The target is the bacterial 16S rRNA (guanine(966)-N(2))-methyltransferase RsmD.

Target sequence: MRIVSGKWRGKRITAPKNLPTRPTTDFGKEALFNILNNRYYFEDLRVLDLFSGTGNISYEFASRGTEEIVAVDMHRECVRFISKTNEELGASIQTVQSDALQWVRRNATQYDIVFADPPYEWEHYEDLAKGIIDHKLLAEGGEAIIEHSDQTDLSHLPGFTEHRRYGHVNFSFFSNPNEIEED

Starting sequence of the 67-residue minibinder: SPPGRKENTPAAKLLEKIIDVLHNGDREEDEAAKAAILAALKEEGPDYEDYREDLVSLLAQVNRLLQ

This is the structural model for those sequences.
Amino acid sequence: MRIVSGKWRGKRITAPKNLPTRPTTDFGKEALFNILNNRYYFEDLRVLDLFSGTGNISYEFASRGTEEIVAVDMHRECVRFISKTNEELGASIQTVQSDALQWVRRNATQYDIVFADPPYEWEHYEDLAKGIIDHKLLAEGGEAIIEHSDQTDLSHLPGFTEHRRYGHVNFSFFSNPNEIEED
Amino acid sequence: SPPGRKENTPAAKLLEKIIDVLHNGDREEDEAAKAAILAALKEEGPDYEDYREDLVSLLAQVNRLLQ
């Protein structure tokens, strides 16, 4: 993977080939970060990266100036790789080995951005979206972004604000329900 | 406004439209996005000046798509 922008722009990060992660495309990451760059100052964000895999999204936030990043993955090998890479970068990514829903239910803090990229066949997308709202993970003005396939529709869930599709990569956006404008 | 969130100014609204077209468009739409970026770079005032680097970055992205 390559970091797209920020203080480590162009840096190549090579993950072990045996990690249980979906191959990442740069197209979806570039689109996502163009949106986020237009909405936020990265240095002021508290970020939660659920299903962090090899850490691709977390490194991009860190490179763009985010200093409060929690990267969660259930796979020990992924967490160890992110922790080692974080040390090598000199970044401040906190790594957590946990099931994502369990981590959401144990929430004790708030984030400006919650990102989740579950496996496309994962059965609990709705539980995740509801859990983020029910356990109050979003700070005022914060958003959750869930990446999913064309086969998933989250638009009926509380807090849903918009859906963006780029090729076959889909992002569904969520805000605190009390912050959504009514038409 | 909440900490860390940018204001939704006229320039911010324009960039959001450019970003959507850029990442979903065909060649004709990418050419239109390029024209919109170049026009935005000619705008004066503090709102558009704050987004100049973002517009330059988006211009580079669209130029790669049009190659």
């Amino acid at each position: 993977m390559r970091i797209v922008s920020g203080k480590w722009r162009g840096k190549r990060i090579t993950a072990p080939k045996n990690l249980p992660t979906r191959p990442t495309t740069d197209f979806g990451k570039e689109a996502l970060f163009n949106i986020l760059n237009n909405r936020y100052y990265f240095e002021d964000l508290r970020v939660l990266d659920l299903f962090s895999g090899t850490g691709n999204i977390s490194y991009e936030f860190a490179s763009r100036g985010t200093e409060e990043i929690v990267a969660v993955d259930m796979h020990r090998e992924c967490v160890r790789f992110i922790s080692k890479t974080n040390e090598e970068l000199g970044a401040s990514i906190q790594t957590v080995q946990s099931d994502a829903l369990q981590w959401v239910r144990r929430n004790a803090t708030q984030y400006d951005i919650v990102f989740a990229d579950p496996p496309y066949e994962w059965e609990h997308y709705e539980d995740l979206a509801k859990g983020i709202i029910d356990h109050k993970l979003l700070a005022e003005g914060g958003e959750a972004i869930i990446e999913h396939s064309d086969q998933t529709d989250l638009s009926h869930l509380p807090g849903f604000t918009e859906h963006r599709r780029y090729g076959h990569v889909n992002f569904s956006f969520f805000s605190n329900p009390n912050e959504i404008e009514e038409d | 406004s909440p900490p860390g969130r940018k204001e939704n100014t006229p320039a911010a609204k324009l960039l959001e439209k450019i970003i959507d077209v850029l990442h979903n468009g065909d060649r004709e739409e990418d050419e239109a996005a390029k024209a919109a970026i170049l026009a935005a770079l000619k705008e004066e005032g503090p709102d558009y000046e704050d987004y100049r680097e973002d517009l330059v970055s988006l211009l580079a992205q669209v130029n790669r798509l049009l190659q």

All structures and all effects of sequence changes are inferred from computed predictions, not measured.

## Round 1: L15Q

The L15Q variant is compared with the parent sequence, meaning the best design so far, and its predicted binding is judged equivalent. In the binder's first helix, L15 only grazes target N38, whereas the glutamine amide forms a hydrogen bond with it. Binder I19 also gains contact with target I35. These additions bring no evident advantage, and leucine stays.

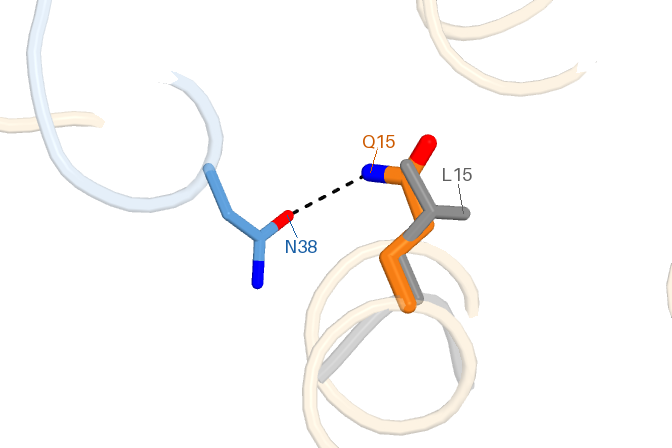
L15Q beside target N38, with the old side chain in gray, the new one in orange and the target in blue. Here and below, any dashes link polar atoms that lie close in one sampled model; the text goes by what most predictions agree on, which may be fewer bonds.

## Round 2: R5V

In the R5V variant, the binder's predicted hold on the target is weaker. From the binder's N-terminal loop, R5 forms a salt bridge with target E143, lies against target Y40, and hydrogen-bonds to both Y40 and the backbone of target G141. A short, nonpolar valine can supply none of these polar interactions. The variant cannot be placed reliably on the target and is set aside.

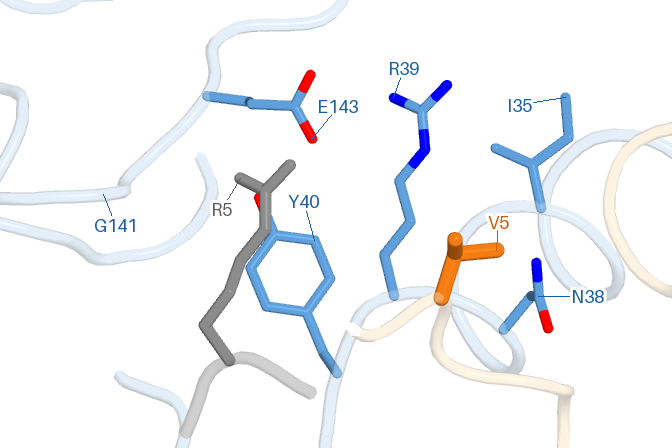
R5V overlaid on the parent's pose, with target I35, N38, R39, Y40, G141 and E143.

## Round 3: R5S

The R5S variant's engagement with the target is predicted to fade sharply. Its bound arrangement is uncertain, so any explanation rests on what arginine provides. Serine can form hydrogen bonds, but it has no charge to pair with target E143 and is probably too short to reach target G141. R5 is retained.

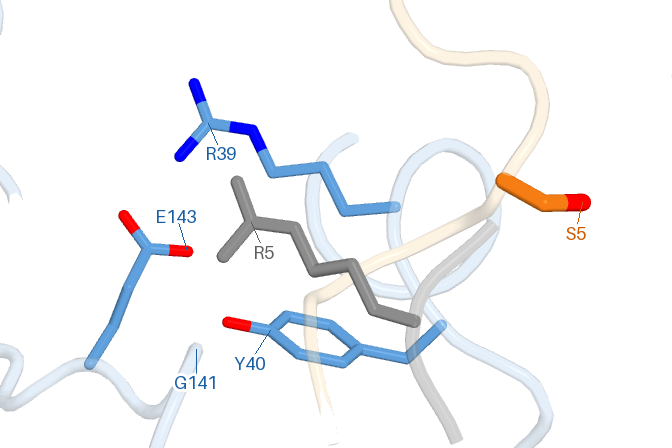
R5S overlaid on the parent's pose, with target R39, Y40, G141 and E143.

## Round 4: H23Y

H23Y seems to hurt predicted binding. In the first helix, binder H23 rests against target E30, A31 and Y166 and hydrogen-bonds to target N34. The larger tyrosine ring may be harder to accommodate in this parent sequence, although there is no dependable model of the variant complex to confirm it. Histidine stays.

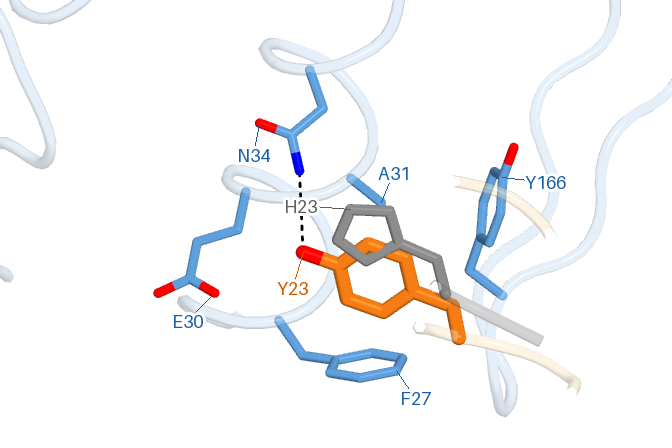
H23Y among target F27, E30, A31, N34 and Y166.

## Round 5: K6Q and I19R

Against the parent sequence, the variant carrying K6Q and I19R loses heavily on predicted affinity. In the binder's loop, K6 lies along target R39, Y40 and Y41, pairs its backbone with that of R39, and hydrogen-bonds to the backbone of target N37. In the first helix, binder I19 sits against target N34 and N38.

Glutamine shortens and neutralizes the first side chain, while arginine puts a long, charged group in place of a compact hydrophobic one. Either could be responsible, and the variant has no well-defined placement to distinguish them. Neither substitution is kept.

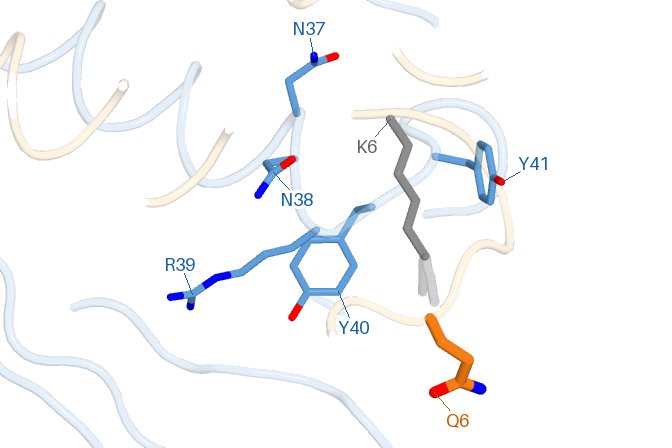
K6Q overlaid on the parent's pose, with target N37, N38, R39, Y40 and Y41.

## Round 6: K6W

When the K6W variant is weighed against the parent sequence, its predicted binding is judged worse. Tryptophan offers ample surface for packing, but its rigid ring probably cannot follow lysine's path along target R39 to Y41 while also bonding to the target backbone at N37. How the variant would dock is unresolved, and K6 remains.

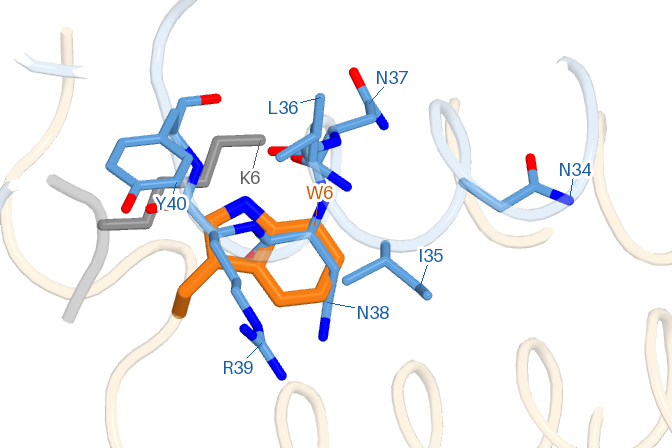
K6W overlaid on the parent's pose, with the target stretch from N34 to Y40.

## Round 7: R5M

In the R5M variant, the binder's modelled hold on the target is much weaker, and no reliable complex emerges. Methionine preserves much of arginine's length and flexibility but lacks its guanidinium group. Together with valine and serine, it suggests that this site depends on the charged, hydrogen-bonding tip that meets target E143 and G141, despite the nearby positive charge of target R39. Arginine is kept.

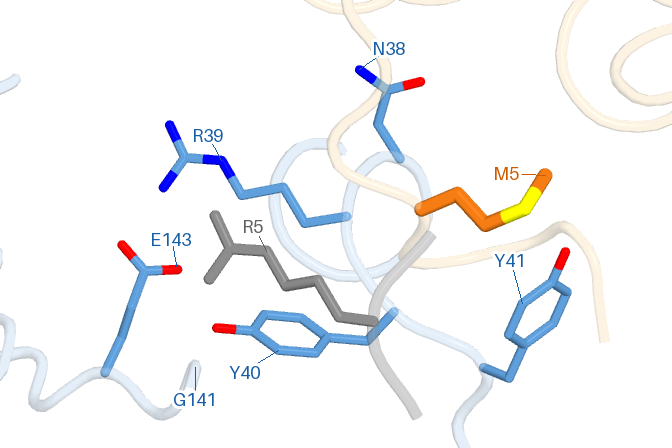
R5M overlaid on the parent's pose, with target N38 to Y41, G141 and E143.

## Round 8: D54H

The D54H variant's engagement with the target is predicted to intensify greatly. In the binder's third helix, D54 makes a hydrogen bond to target N37, whereas histidine settles against N34, N37 and N38 along the target helix. Its ring plausibly covers this patch of neutral amides better than a small carboxylate, which is costly to remove from water.

Elsewhere, binder I19 gains contact with target I35, and binder L58 with target N34. The salt bridge from binder E16 to target R39 disappears, as do the hydrogen bonds from binder H23 to target N34 and from binder N24 to the target R165 backbone. The added packing appears to outweigh these losses, and the variant becomes the parent sequence.

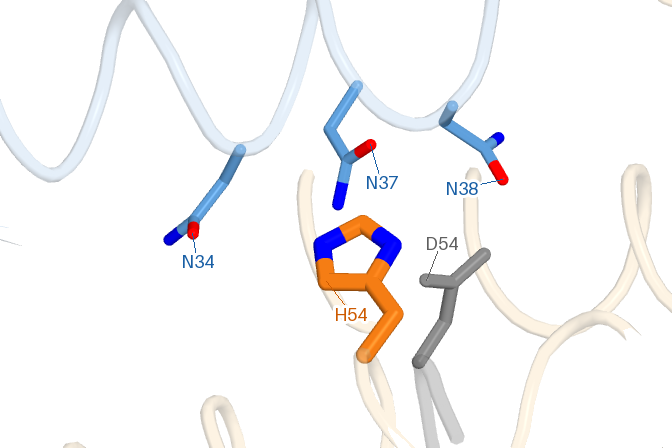
D54H beside target N34, N37 and N38.

## Round 9: Y51R

Y51R seems to help predicted binding. About a turn from H54 in the binder's third helix, Y51 makes only glancing contact with target N38. Arginine hydrogen-bonds to both the side chain and the backbone of that residue, probably because its flexible chain can bring several donors within reach.

The model also gains a hydrogen bond from binder R5 to target Y40 and contact between binder L15 and target N38, while binder H23 and L58 lose contact with target F27 and N34, respectively. Y51R is carried forward with D54H.

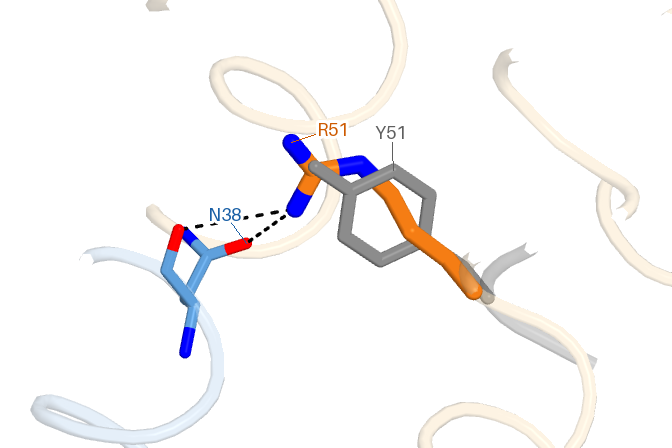
Y51R beside target N38.

## Round 10: L65R

Against the parent sequence, the L65R variant ties on predicted affinity. Position 65 lies near the end of the binder's third helix, where neither leucine nor arginine makes lasting contact with the target. Added packing between binder E16 and target R164 makes no evident difference, and the substitution is not adopted.

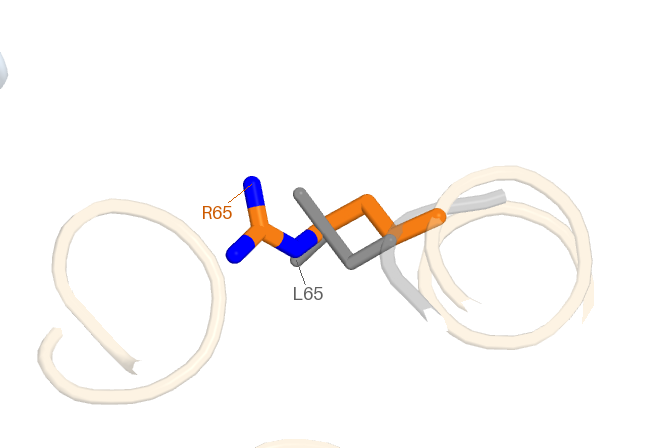
L65R, with no target residue close enough to be drawn.

## Round 11: A11L and E16D

The variant combining A11L and E16D is compared with the parent sequence, and its predicted binding is judged better. Both positions lie in the binder's first helix, and their own contacts do not explain the gain. Residue 11 has no persistent target partner before or after, and the shorter D16 keeps the salt bridge that E16 makes with target R164.

Farther away, binder D20 gains a hydrogen bond to target Y166, and binder D50 both bonds to and rests against target Y41, while binder H54 loses a hydrogen bond to target N37. A small shift in how the helices sit may be responsible, but neither substitution can be credited alone. Both enter the parent sequence.

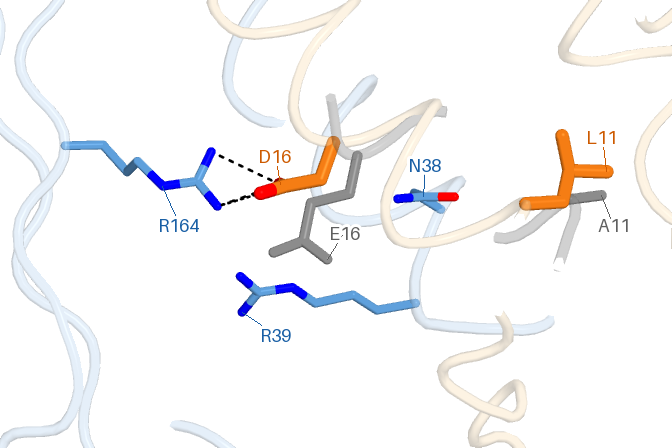
E16D and A11L, with target N38, R39 and R164.

## Round 12: L15I

In the L15I variant, the binder's predicted hold on the target is essentially unchanged. Isoleucine fits against target N38, which leucine only brushes, but binder I19, a turn along the first helix, loses its own contact with N38. One contact apparently replaces another, and L15 stays.

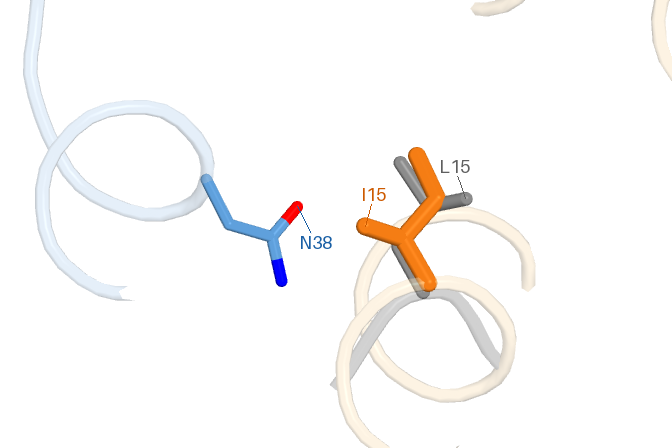
L15I beside target N38.

## Round 13: L15I and L65R

With L15I and L65R together, engagement with the target is expected to remain steady. Binder I15 again takes over contact with target N38 from binder I19, and binder R65 finds no stable partner. The hydrogen bond from binder R5 to target Y40 also drops out. Combining these individually neutral substitutions reveals no cooperation, and neither is retained.

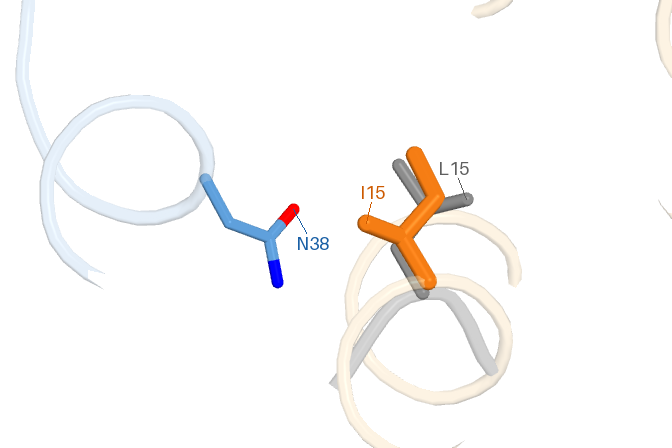
L15I in the double variant, beside target N38.

## Round 14: L65R

L65R alone, now in a parent sequence containing A11L and E16D, seems not to matter for predicted binding. Neither side chain engages the target consistently, and the other contacts are undisturbed. An added charge presumably contributes little without a partner, so leucine remains.

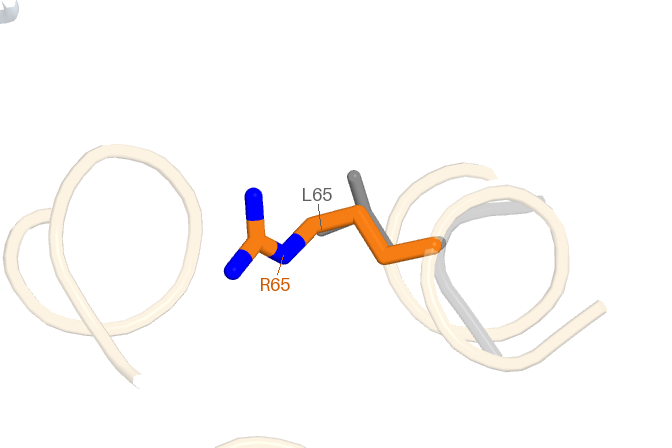
L65R, with no target residue within drawing distance.

## Round 15: H23Y

Against the current parent sequence, the H23Y variant ties on computed affinity. Tyrosine keeps contact with target E30, adds a hydrogen bond to it and reaches target F27, but gives up histidine's contacts with target A31, N34 and Y166.

The surroundings adjust as well. Target Y166 bonds to the binder's I19 backbone instead of D20, and target N34 trades a hydrogen bond with binder H54 for contact with binder L58. Binder Q61 leaves target E30, and binder D16 approaches the like charge of target E162.

The same substitution is unfavorable in round 4, so the intervening changes may anchor the binder well enough to tolerate it. With no net gain, H23 stays.

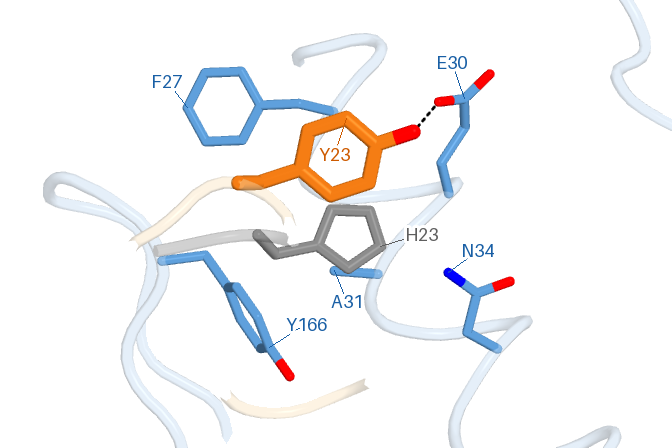
H23Y with target F27, E30, A31, N34 and Y166.

## Round 16: P2N

Set beside the parent sequence, the P2N variant is judged equivalent in predicted binding. Near the start of the binder's loop, P2 lies against target E140 and G141. Asparagine instead hydrogen-bonds to target D112 and the E140 backbone. These target loops seem to accept either packing or polar contact, and proline is kept.

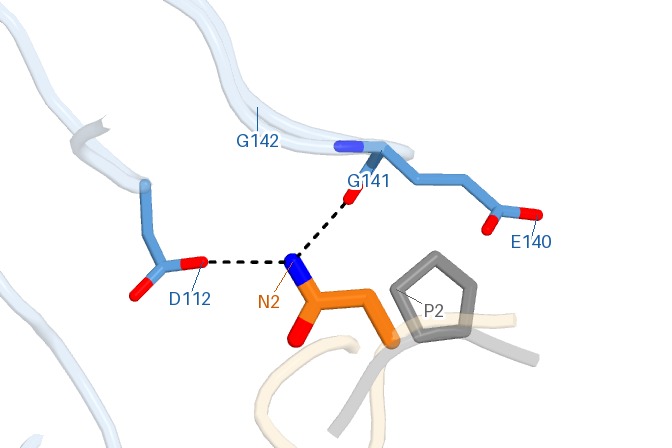
P2N near target D112, E140, G141 and G142.

## Round 17: N24Q

In the N24Q variant, the binder's modelled hold on the target is about the same. The longer amide preserves this first-helix position's hydrogen bond to the target R165 backbone but no longer rests on target Y166.

Y166 again switches its hydrogen bond from binder D20 to the I19 backbone, and binder D16 nears target E162. Target N34 loses hydrogen bonds with binder H23 and H54 while gaining contact with binder L58. This region appears to allow several comparable arrangements, and N24 is retained.

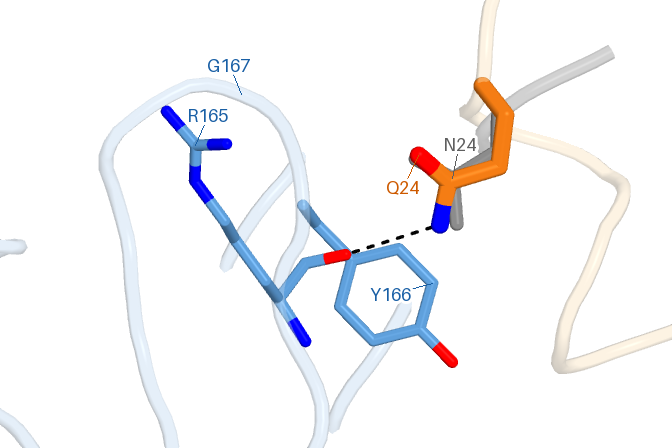
N24Q beside target R165, Y166 and G167.

## What the target asks of a binder

The best design is the variant from round 11, which carries A11L, E16D, Y51R and D54H. Its predicted binding is far better than that of the starting sequence, and its interface is modelled with confidence.

Final sequence: SPPGRKENTPLAKLLDKIIDVLHNGDREEDEAAKAAILAALKEEGPDYEDRREHLVSLLAQVNRLLQ

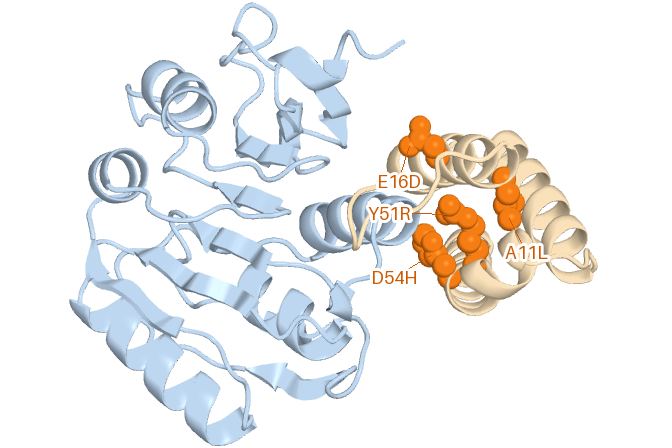
The whole final complex, with the target in pale blue, the binder in pale orange and the side chains that differ from the start as orange spheres.

The predictions favor a binder that covers the target helix bearing N34, N37 and N38. Histidine in place of aspartate at binder position 54 gives the largest gain, and arginine at 51 adds hydrogen bonds to target N38. Binder I19 supplies hydrophobic packing alongside, while binder Q61 and R64 meet target E30.

In the binder's loop, the predictions favor long, basic side chains: arginine at 5 for target Y40, G141 and E143, and lysine at 6 along target R39 to Y41. The first helix presents an acid at 16 to target R164, with D16 favored jointly with L11, and an amide at 24 to the target R165 backbone. Histidine is the safer choice at 23, since tolerance of tyrosine depends on the surrounding sequence.

The substitutions to avoid are valine, serine or methionine at binder position 5, tryptophan at 6, and K6Q combined with I19R. Binder positions 2, 15 and 65 tolerate the alternatives tried but gain no predicted affinity from them, even where a new hydrogen bond appears.